Designing a Minibinder Against a Poales C2 Domain

The starting design is a 78-residue helical minibinder, set against a site formed mostly by two loops of its target, a C2 domain-containing protein from Poales. All structures and outcomes here come from a structural model and are likely but unverified predictions.

Target: MAQCNLGVEVVGAHDLMPKDRHGSACVCVELQFDGQKFRTSVKEKDLNPVWNEHFYFAISDLSDLPNMHLEACIYNVNKELHTRSFLGKVRIIGTSFVPRSEAVMMHYPLEKRGWFSRVKGELGMKVFLTDDP

Starting design: DEEERFQRFAVRVANAAGRRAARMPPAARAEVADAFYEVNGIDDPNLAVDVLDIHYTRETLAEFLRRFAEILRRHGIQ

The two are predicted to dock like this:
Amino acid sequence: MAQCNLGVEVVGAHDLMPKDRHGSACVCVELQFDGQKFRTSVKEKDLNPVWNEHFYFAISDLSDLPNMHLEACIYNVNKELHTRSFLGKVRIIGTSFVPRSEAVMMHYPLEKRGWFSRVKGELGMKVFLTDDP
Amino acid sequence: DEEERFQRFAVRVANAAGRRAARMPPAARAEVADAFYEVNGIDDPNLAVDVLDIHYTRETLAEFLRRFAEILRRHGIQ
Repeated sequence: MAQCNLGVEVVGAHDLMPKDRHGSACVCVELQFDGQKFRTSVKEKDLNPVWNEHFYFAISDLSDLPNMHLEACIYNVNKELHTRSFLGKVRIIGTSFVPRSEAVMMHYPLEKRGWFSRVKGELGMKVFLTDDP
Repeated sequence: DEEERFQRFAVRVANAAGRRAARMPPAARAEVADAFYEVNGIDDPNLAVDVLDIHYTRETLAEFLRRFAEILRRHGIQ
């Protein structure tokens, strides 16, 4: 009967691949789970950003967790052009979610989304089930 | 619109080519990757690349496909 949320702390990223020839990227993380979407703040010109931002998703059907996943995408943001470009993603299957008391910060290798794509680095997140935000 | 539809089509083609390349011998895979990057003007190996961020033209897509077919032929694939 417990109401349950998915808590995500986006801690930081490490060793991101630059997007421009000046060796930089202005980065944010977009999280998606169960039809819900959140974004971190943008960290300007930082290939090793630190966010320490918390987000909480409602879980519509706890019994369906095995068919759910959290997706975190890192984007380079260009404010002048109002565009974004992809720097990598992490997909975490719902069967791996643990209670808050058991959760630890993990470093997830960033994955590309196409064979010709090229990305690097890791995303640090703490992911947990919780009764309250 | 017509340009957005073309870009989506080009991405589907690139992804299909990538899935095909993943199953090729290592030398052929390397040639396909080199062709893709060269045709699309990607010359700095230290920069991030994503297939959805590339702007495709009919000319670059056609040239990539021509090179892909030639690579298949030279390696006796298919």

The binder's three helices gather around the target's exposed Trp115 and Phe116. The binder loop from Asp44 to Asp53 makes backbone hydrogen bonds to the target's Pro18, Lys19, Ser117 and Arg118. Within that loop, Asp50 forms a salt bridge with the target's Arg113, and Asp53 with its Lys19. Each variant mutates the binder and is compared with the template, the best design so far.

1. Phe36Tyr is expected to be a stronger binder. Both rings, on helix 2, rest against the target's Phe116, which gains a contact with binder Ala33 and loses one with binder Ala17. The new hydroxyl has no evident partner on the target, so the contacts do not clearly explain the gain. This variant becomes the template.

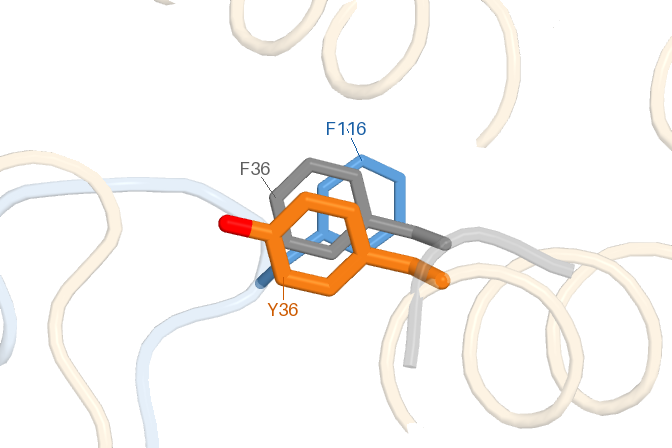
Phe36Tyr beside the target's Phe116, with the old side chain gray, the new one orange and target residues blue. Only one of the repeated predictions is pictured each time, with dashes for its possible hydrogen bonds; some don't hold up in repeat predictions, and the text doesn't count them.

2. Tyr36Val is predicted to diminish binding sharply. The model no longer places the binder reliably. A short, branched valine probably cannot replace the broad ring surface that tyrosine offers the target's Phe116. Tyr36 stays.

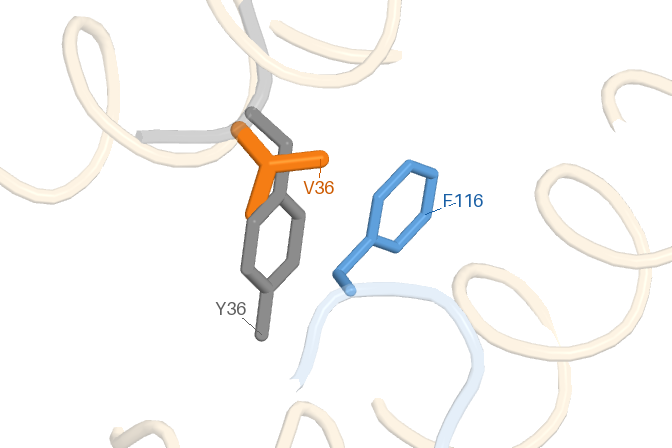
Tyr36Val laid onto the template's pose, with the target's Phe116.

3. Asp53Tyr is expected to hurt badly. In the template, this loop aspartate pairs with the target's Lys19 and Arg113, touches Ser85 and hydrogen-bonds to the backbone of Phe86. The variant has no dependable pose, plausibly because a bulky neutral ring suits this positive site poorly. Asp53 is kept.

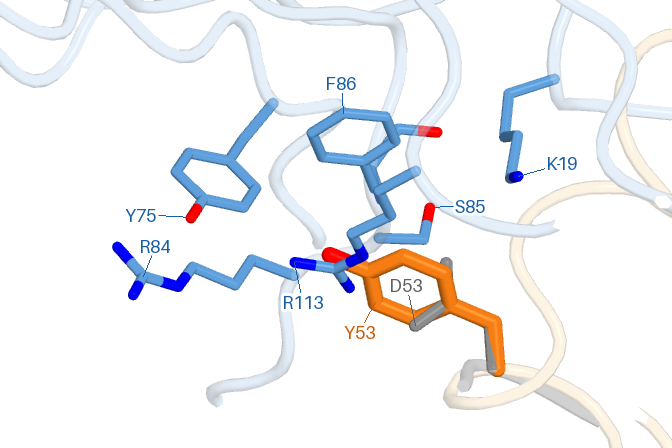
Asp53Tyr on the template's pose, near the target's Lys19, Ser85, Phe86 and Arg113.

4. Leu47Thr is predicted to leave binding about the same. Leucine in this loop position lies against the target's Pro18 and Asp20. Threonine gives up that packing but makes a backbone hydrogen bond to the target's Arg118, which may compensate. The template keeps Leu47.

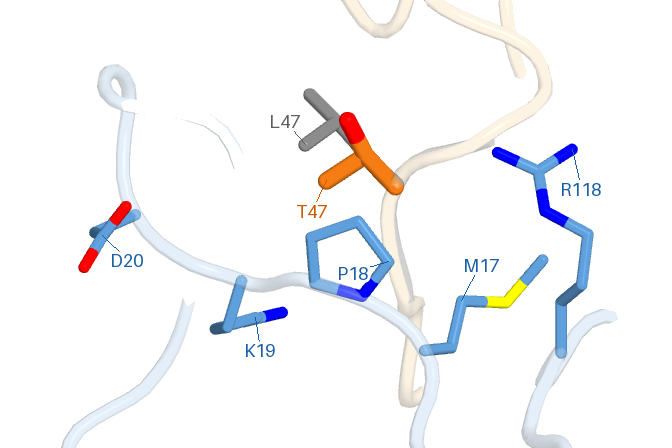
Leu47Thr with the target's Pro18, Asp20 and Arg118.

5. Asp50Ala is expected to be a far weaker binder. Asp50 sits against the target's Phe86 and Arg113, forms a salt bridge with that arginine and hydrogen-bonds to Ser117. A methyl group can make neither polar interaction, which likely explains why the binder's placement becomes uncertain. The mutation is dropped.

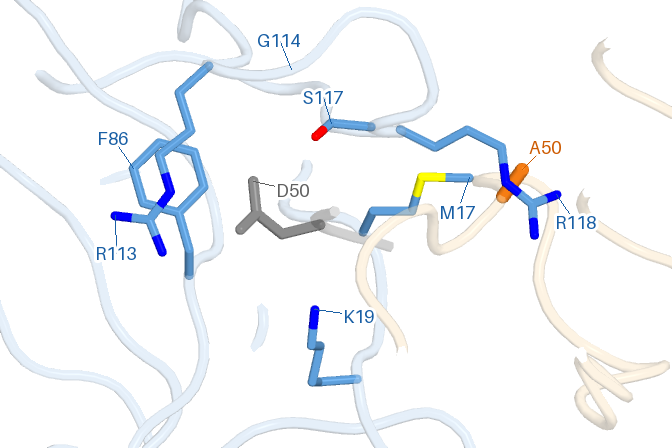
Asp50Ala overlaid on the template's pose, among the target's Phe86, Arg113 and Ser117.

6. Leu47Ala is predicted to diminish binding greatly. No reliable pose remains. Threonine also gave up the packing with the target's Pro18 and Asp20, so that loss alone is an insufficient explanation. Perhaps the loop needs some side-chain bulk here to hold its shape. Leu47 stays.

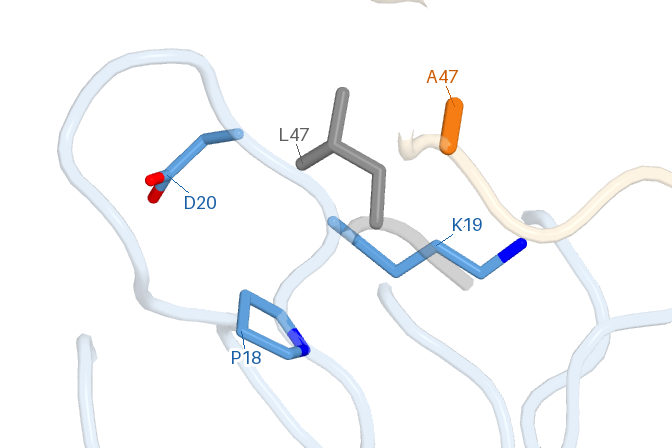
Leu47Ala beside the target's Pro18, Lys19 and Asp20.

7. Asp50Glu is expected to hurt severely. Glutamate keeps the salt bridge to the target's Arg113, the hydrogen bond to Ser117 and the contact with Phe86. However, both it and binder Leu52 stop packing against Arg113. Binder Ala33 also leaves the target's Phe116, while binder Ala21 meets Trp115. The extra methylene seems to disturb a close fit, suggesting that length matters as well as charge. Asp50 is retained.

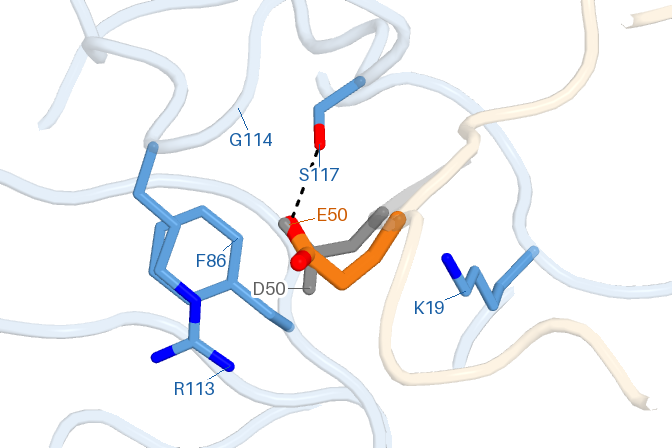
Asp50Glu with the target's Phe86, Arg113 and Ser117.

8. Asn15Asp + Ala33Gln is predicted to boost binding. Position 15, on helix 1, only grazes the target's Gly114 and Trp115 before and after. On helix 2, Ala33 touched the target's Phe116, whereas the longer glutamine lies against Trp115, as binder Ala21 now does too. Better coverage of the indole ring is a plausible cause, but neither mutation is tested alone. Both enter the template.

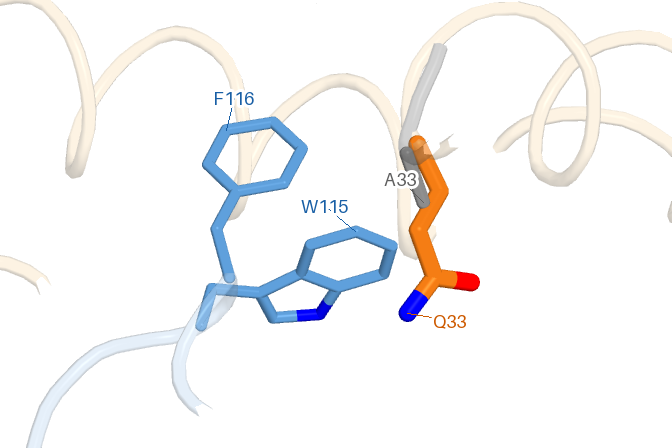
Ala33Gln beside the target's Trp115 and Phe116.

9. Tyr36Met is expected to be a much weaker binder. Methionine still reaches the target's Phe116, though binder Val51 loses contact with the target's Gly114. With phenylalanine and tyrosine both faring better than valine or methionine, the position appears to need a flat, rigid ring. Tyr36 remains.

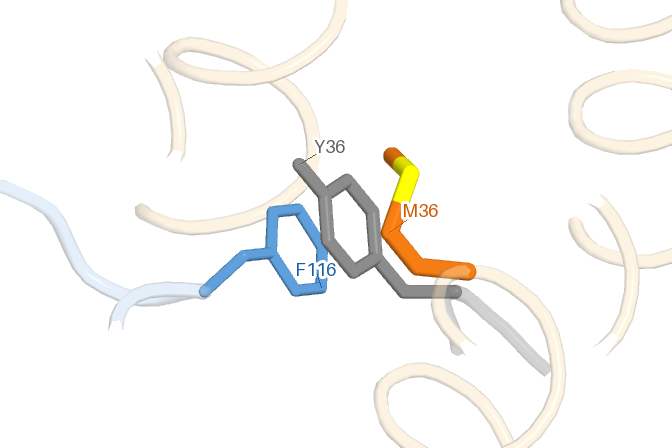
Tyr36Met against the target's Phe116.

10. Leu47Lys is expected to hurt greatly. In the current template, leucine lies along the target's Pro18, Lys19 and Asp20, and its backbone bonds to Arg118. With lysine, the model finds no convincing arrangement. A positive charge may be unwelcome near the target's Lys19 and Arg118, and the tolerated leucine and threonine are both neutral and branched. The template is unchanged.

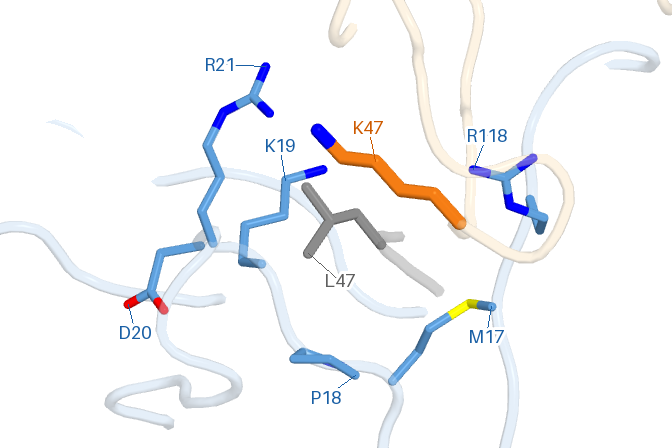
Leu47Lys placed on the template's pose, near the target's Pro18, Lys19, Asp20 and Arg118.

11. Ala48Gly + Asp53Glu is predicted to diminish binding. Glycine keeps the backbone hydrogen bond to the target's Pro18, but loses alanine's packing with Met17 and Lys19 and its bond to Lys19. Binder Leu47 also comes away from the target's Asp20. Glu53 preserves aspartate's contacts and adds a salt bridge to the target's Arg113. The losses cluster around position 48, hinting at a looser loop, but the mutations cannot be judged separately. Neither is kept.

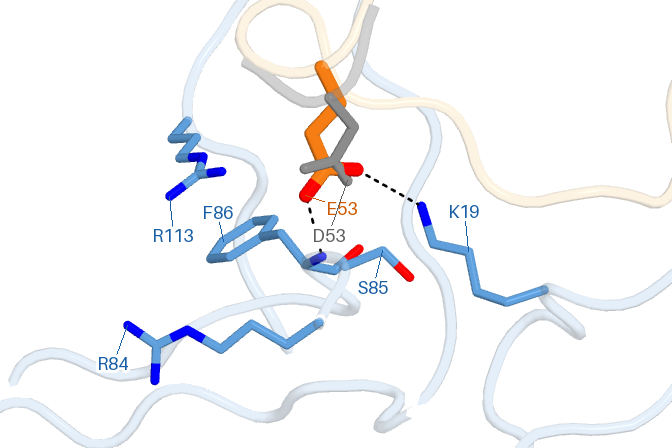
Asp53Glu with the target's Lys19, Ser85, Phe86 and Arg113.

12. Ala17Thr + Phe64Asp is expected to be a far weaker binder. Binder Ala17, on helix 1, only brushes the target's Phe116, while Phe64, on helix 3, sits against it. The variant cannot be positioned with confidence. Putting a charge into this nonpolar pocket is the likelier cause, although the threonine may contribute. Both are discarded.

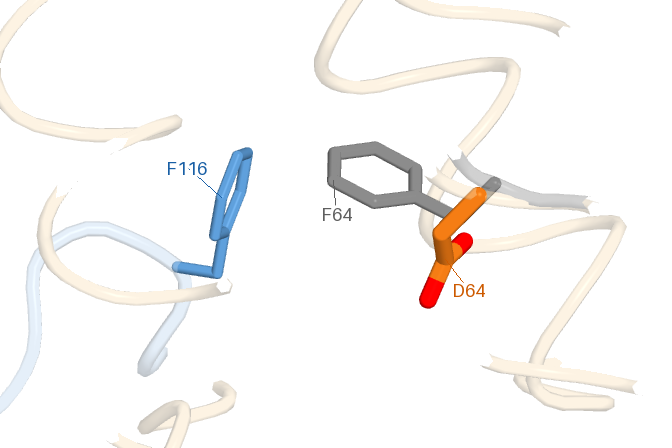
Phe64Asp laid onto the template's pose, beside the target's Phe116.

13. Ala48Trp is predicted to diminish binding drastically. Alanine fits against the target's Met17 and Lys19 while its backbone bonds to Pro18 and Lys19. Where the chains run this close, an indole probably has no room, and no settled pose emerges. Ala48 stays.

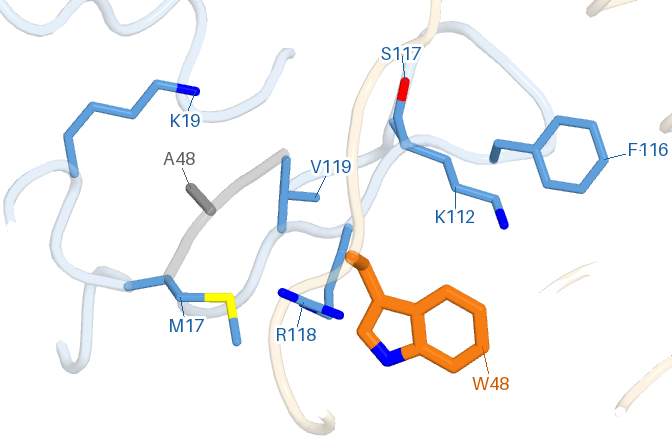
Ala48Trp on the template's pose, among the target's Met17, Lys19, Arg118 and Val119.

14. Arg19Tyr is expected to hurt badly. The binder's Arg19, on helix 1, makes no consistent contact with the target, yet the variant's placement becomes unreliable. The contacts do not explain this, and the effect may lie within the binder itself. Arg19 is kept.

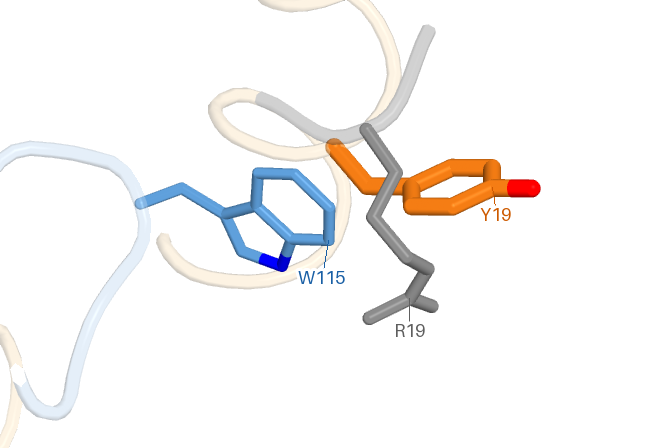
Arg19Tyr in the binder, shown with the target's Trp115.

15. Ala14Val is predicted to boost binding. Alanine on helix 1 hardly reaches the target's Phe116, whereas valine nestles against it. Binder Asp53 also switches its salt bridge from the target's Lys19 to Arg113. The added methyl groups probably fill spare room beside the ring. This variant becomes the template.

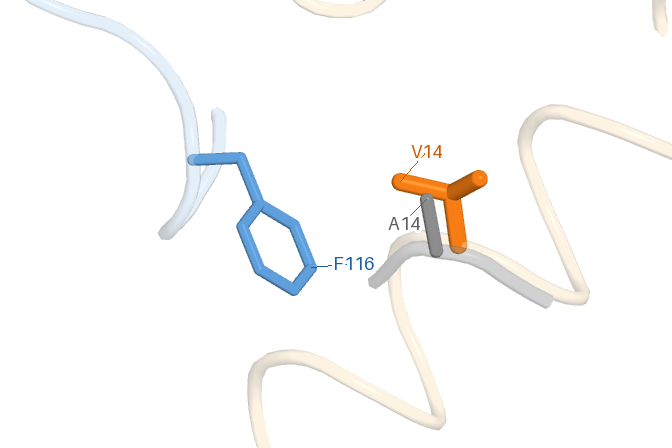
Ala14Val beside the target's Phe116.

16. Pro45Leu is expected to be a much weaker binder. The loop proline only skims the target's Met17 and Arg118. Leucine makes a backbone hydrogen bond to Arg118, but binder Leu47 loses its own, and binder Val51 loses both its contact with the target's Gly114 and its bond to Ser117. Proline restricts the backbone, so it may hold the loop in shape for these neighbors. Pro45 stays.

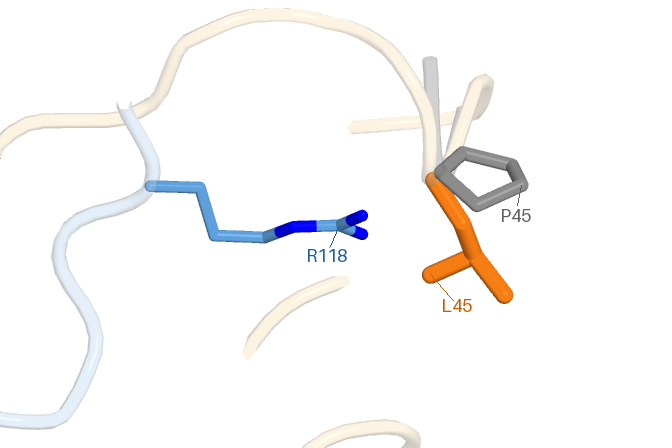
Pro45Leu near the target's Arg118.

17. Ala22Leu + Asn46Ala is predicted to diminish binding steeply. Ala22, on helix 1, lies at the fringe of the target's Trp115, and Asn46, in the loop, lightly touches the target's Met17, Pro18 and Arg118. The variant has no trustworthy pose. Such faint contacts do not explain the loss, and either mutation could be responsible. Neither is adopted.

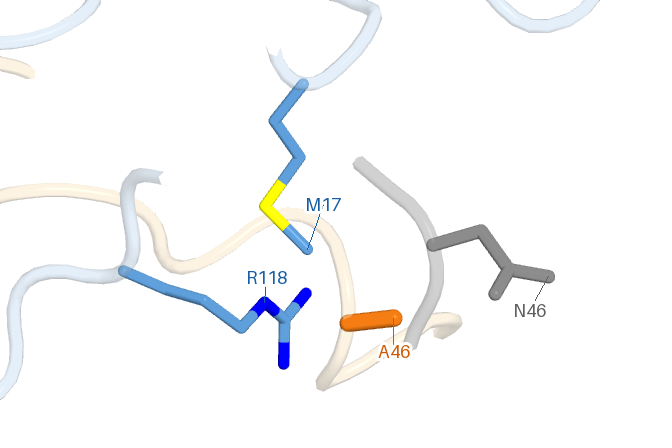
Asn46Ala overlaid on the template's pose, with the target's Met17 and Arg118.

The best design overall is variant 15, which carries Ala14Val + Asn15Asp + Ala33Gln + Phe36Tyr. It is expected to be a far stronger binder than the starting design, and its interface is modelled with confidence.

Final design: DEEERFQRFAVRVVDAAGRRAARMPPAARAEVQDAYYEVNGIDDPNLAVDVLDIHYTRETLAEFLRRFAEILRRHGIQ

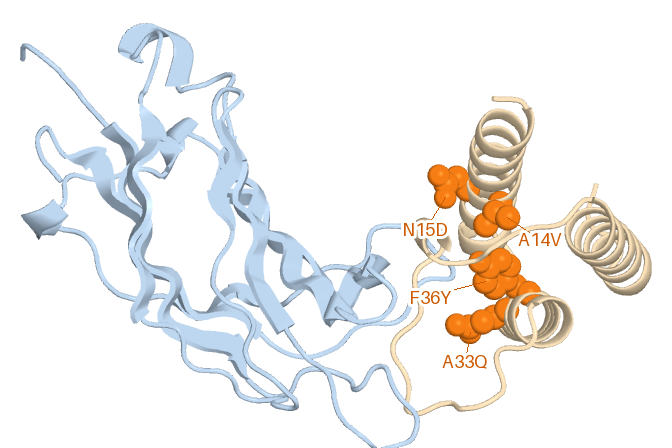
The whole final complex, with the target pale blue, the binder pale orange and the side chains that differ from the start as orange spheres.

For this target, the predictions favor a snug, largely nonpolar pocket around its Phe116. The binder supplies an aromatic ring at 36, preferably tyrosine, and valine at 14, alongside Val32, Val51 and Phe64. Binder Ala21, Arg29 and Gln33 cover the target's Trp115, though Gln33 is favored only as tested, together with Asp15.

The predictions also favor an acidic, well-shaped binder loop. Position 50 needs aspartate for the target's Arg113 and Ser117, and position 53 suits an acid facing Arg113 or Lys19. Binder Asp43 and Asp44 pair with the target's Arg21 in the final model, but are untested. The loop's backbone bonds appear best supported by proline at 45, leucine or threonine at 47 and alanine at 48.

Changes to avoid, by these predictions, are removing the ring at 36, lengthening or neutralizing Asp50, placing large rings at 48 or 53, using alanine or lysine at 47, and probably putting a charge at 64. Binder residues with little target contact, such as Arg19 and Pro45, should not be assumed free to change.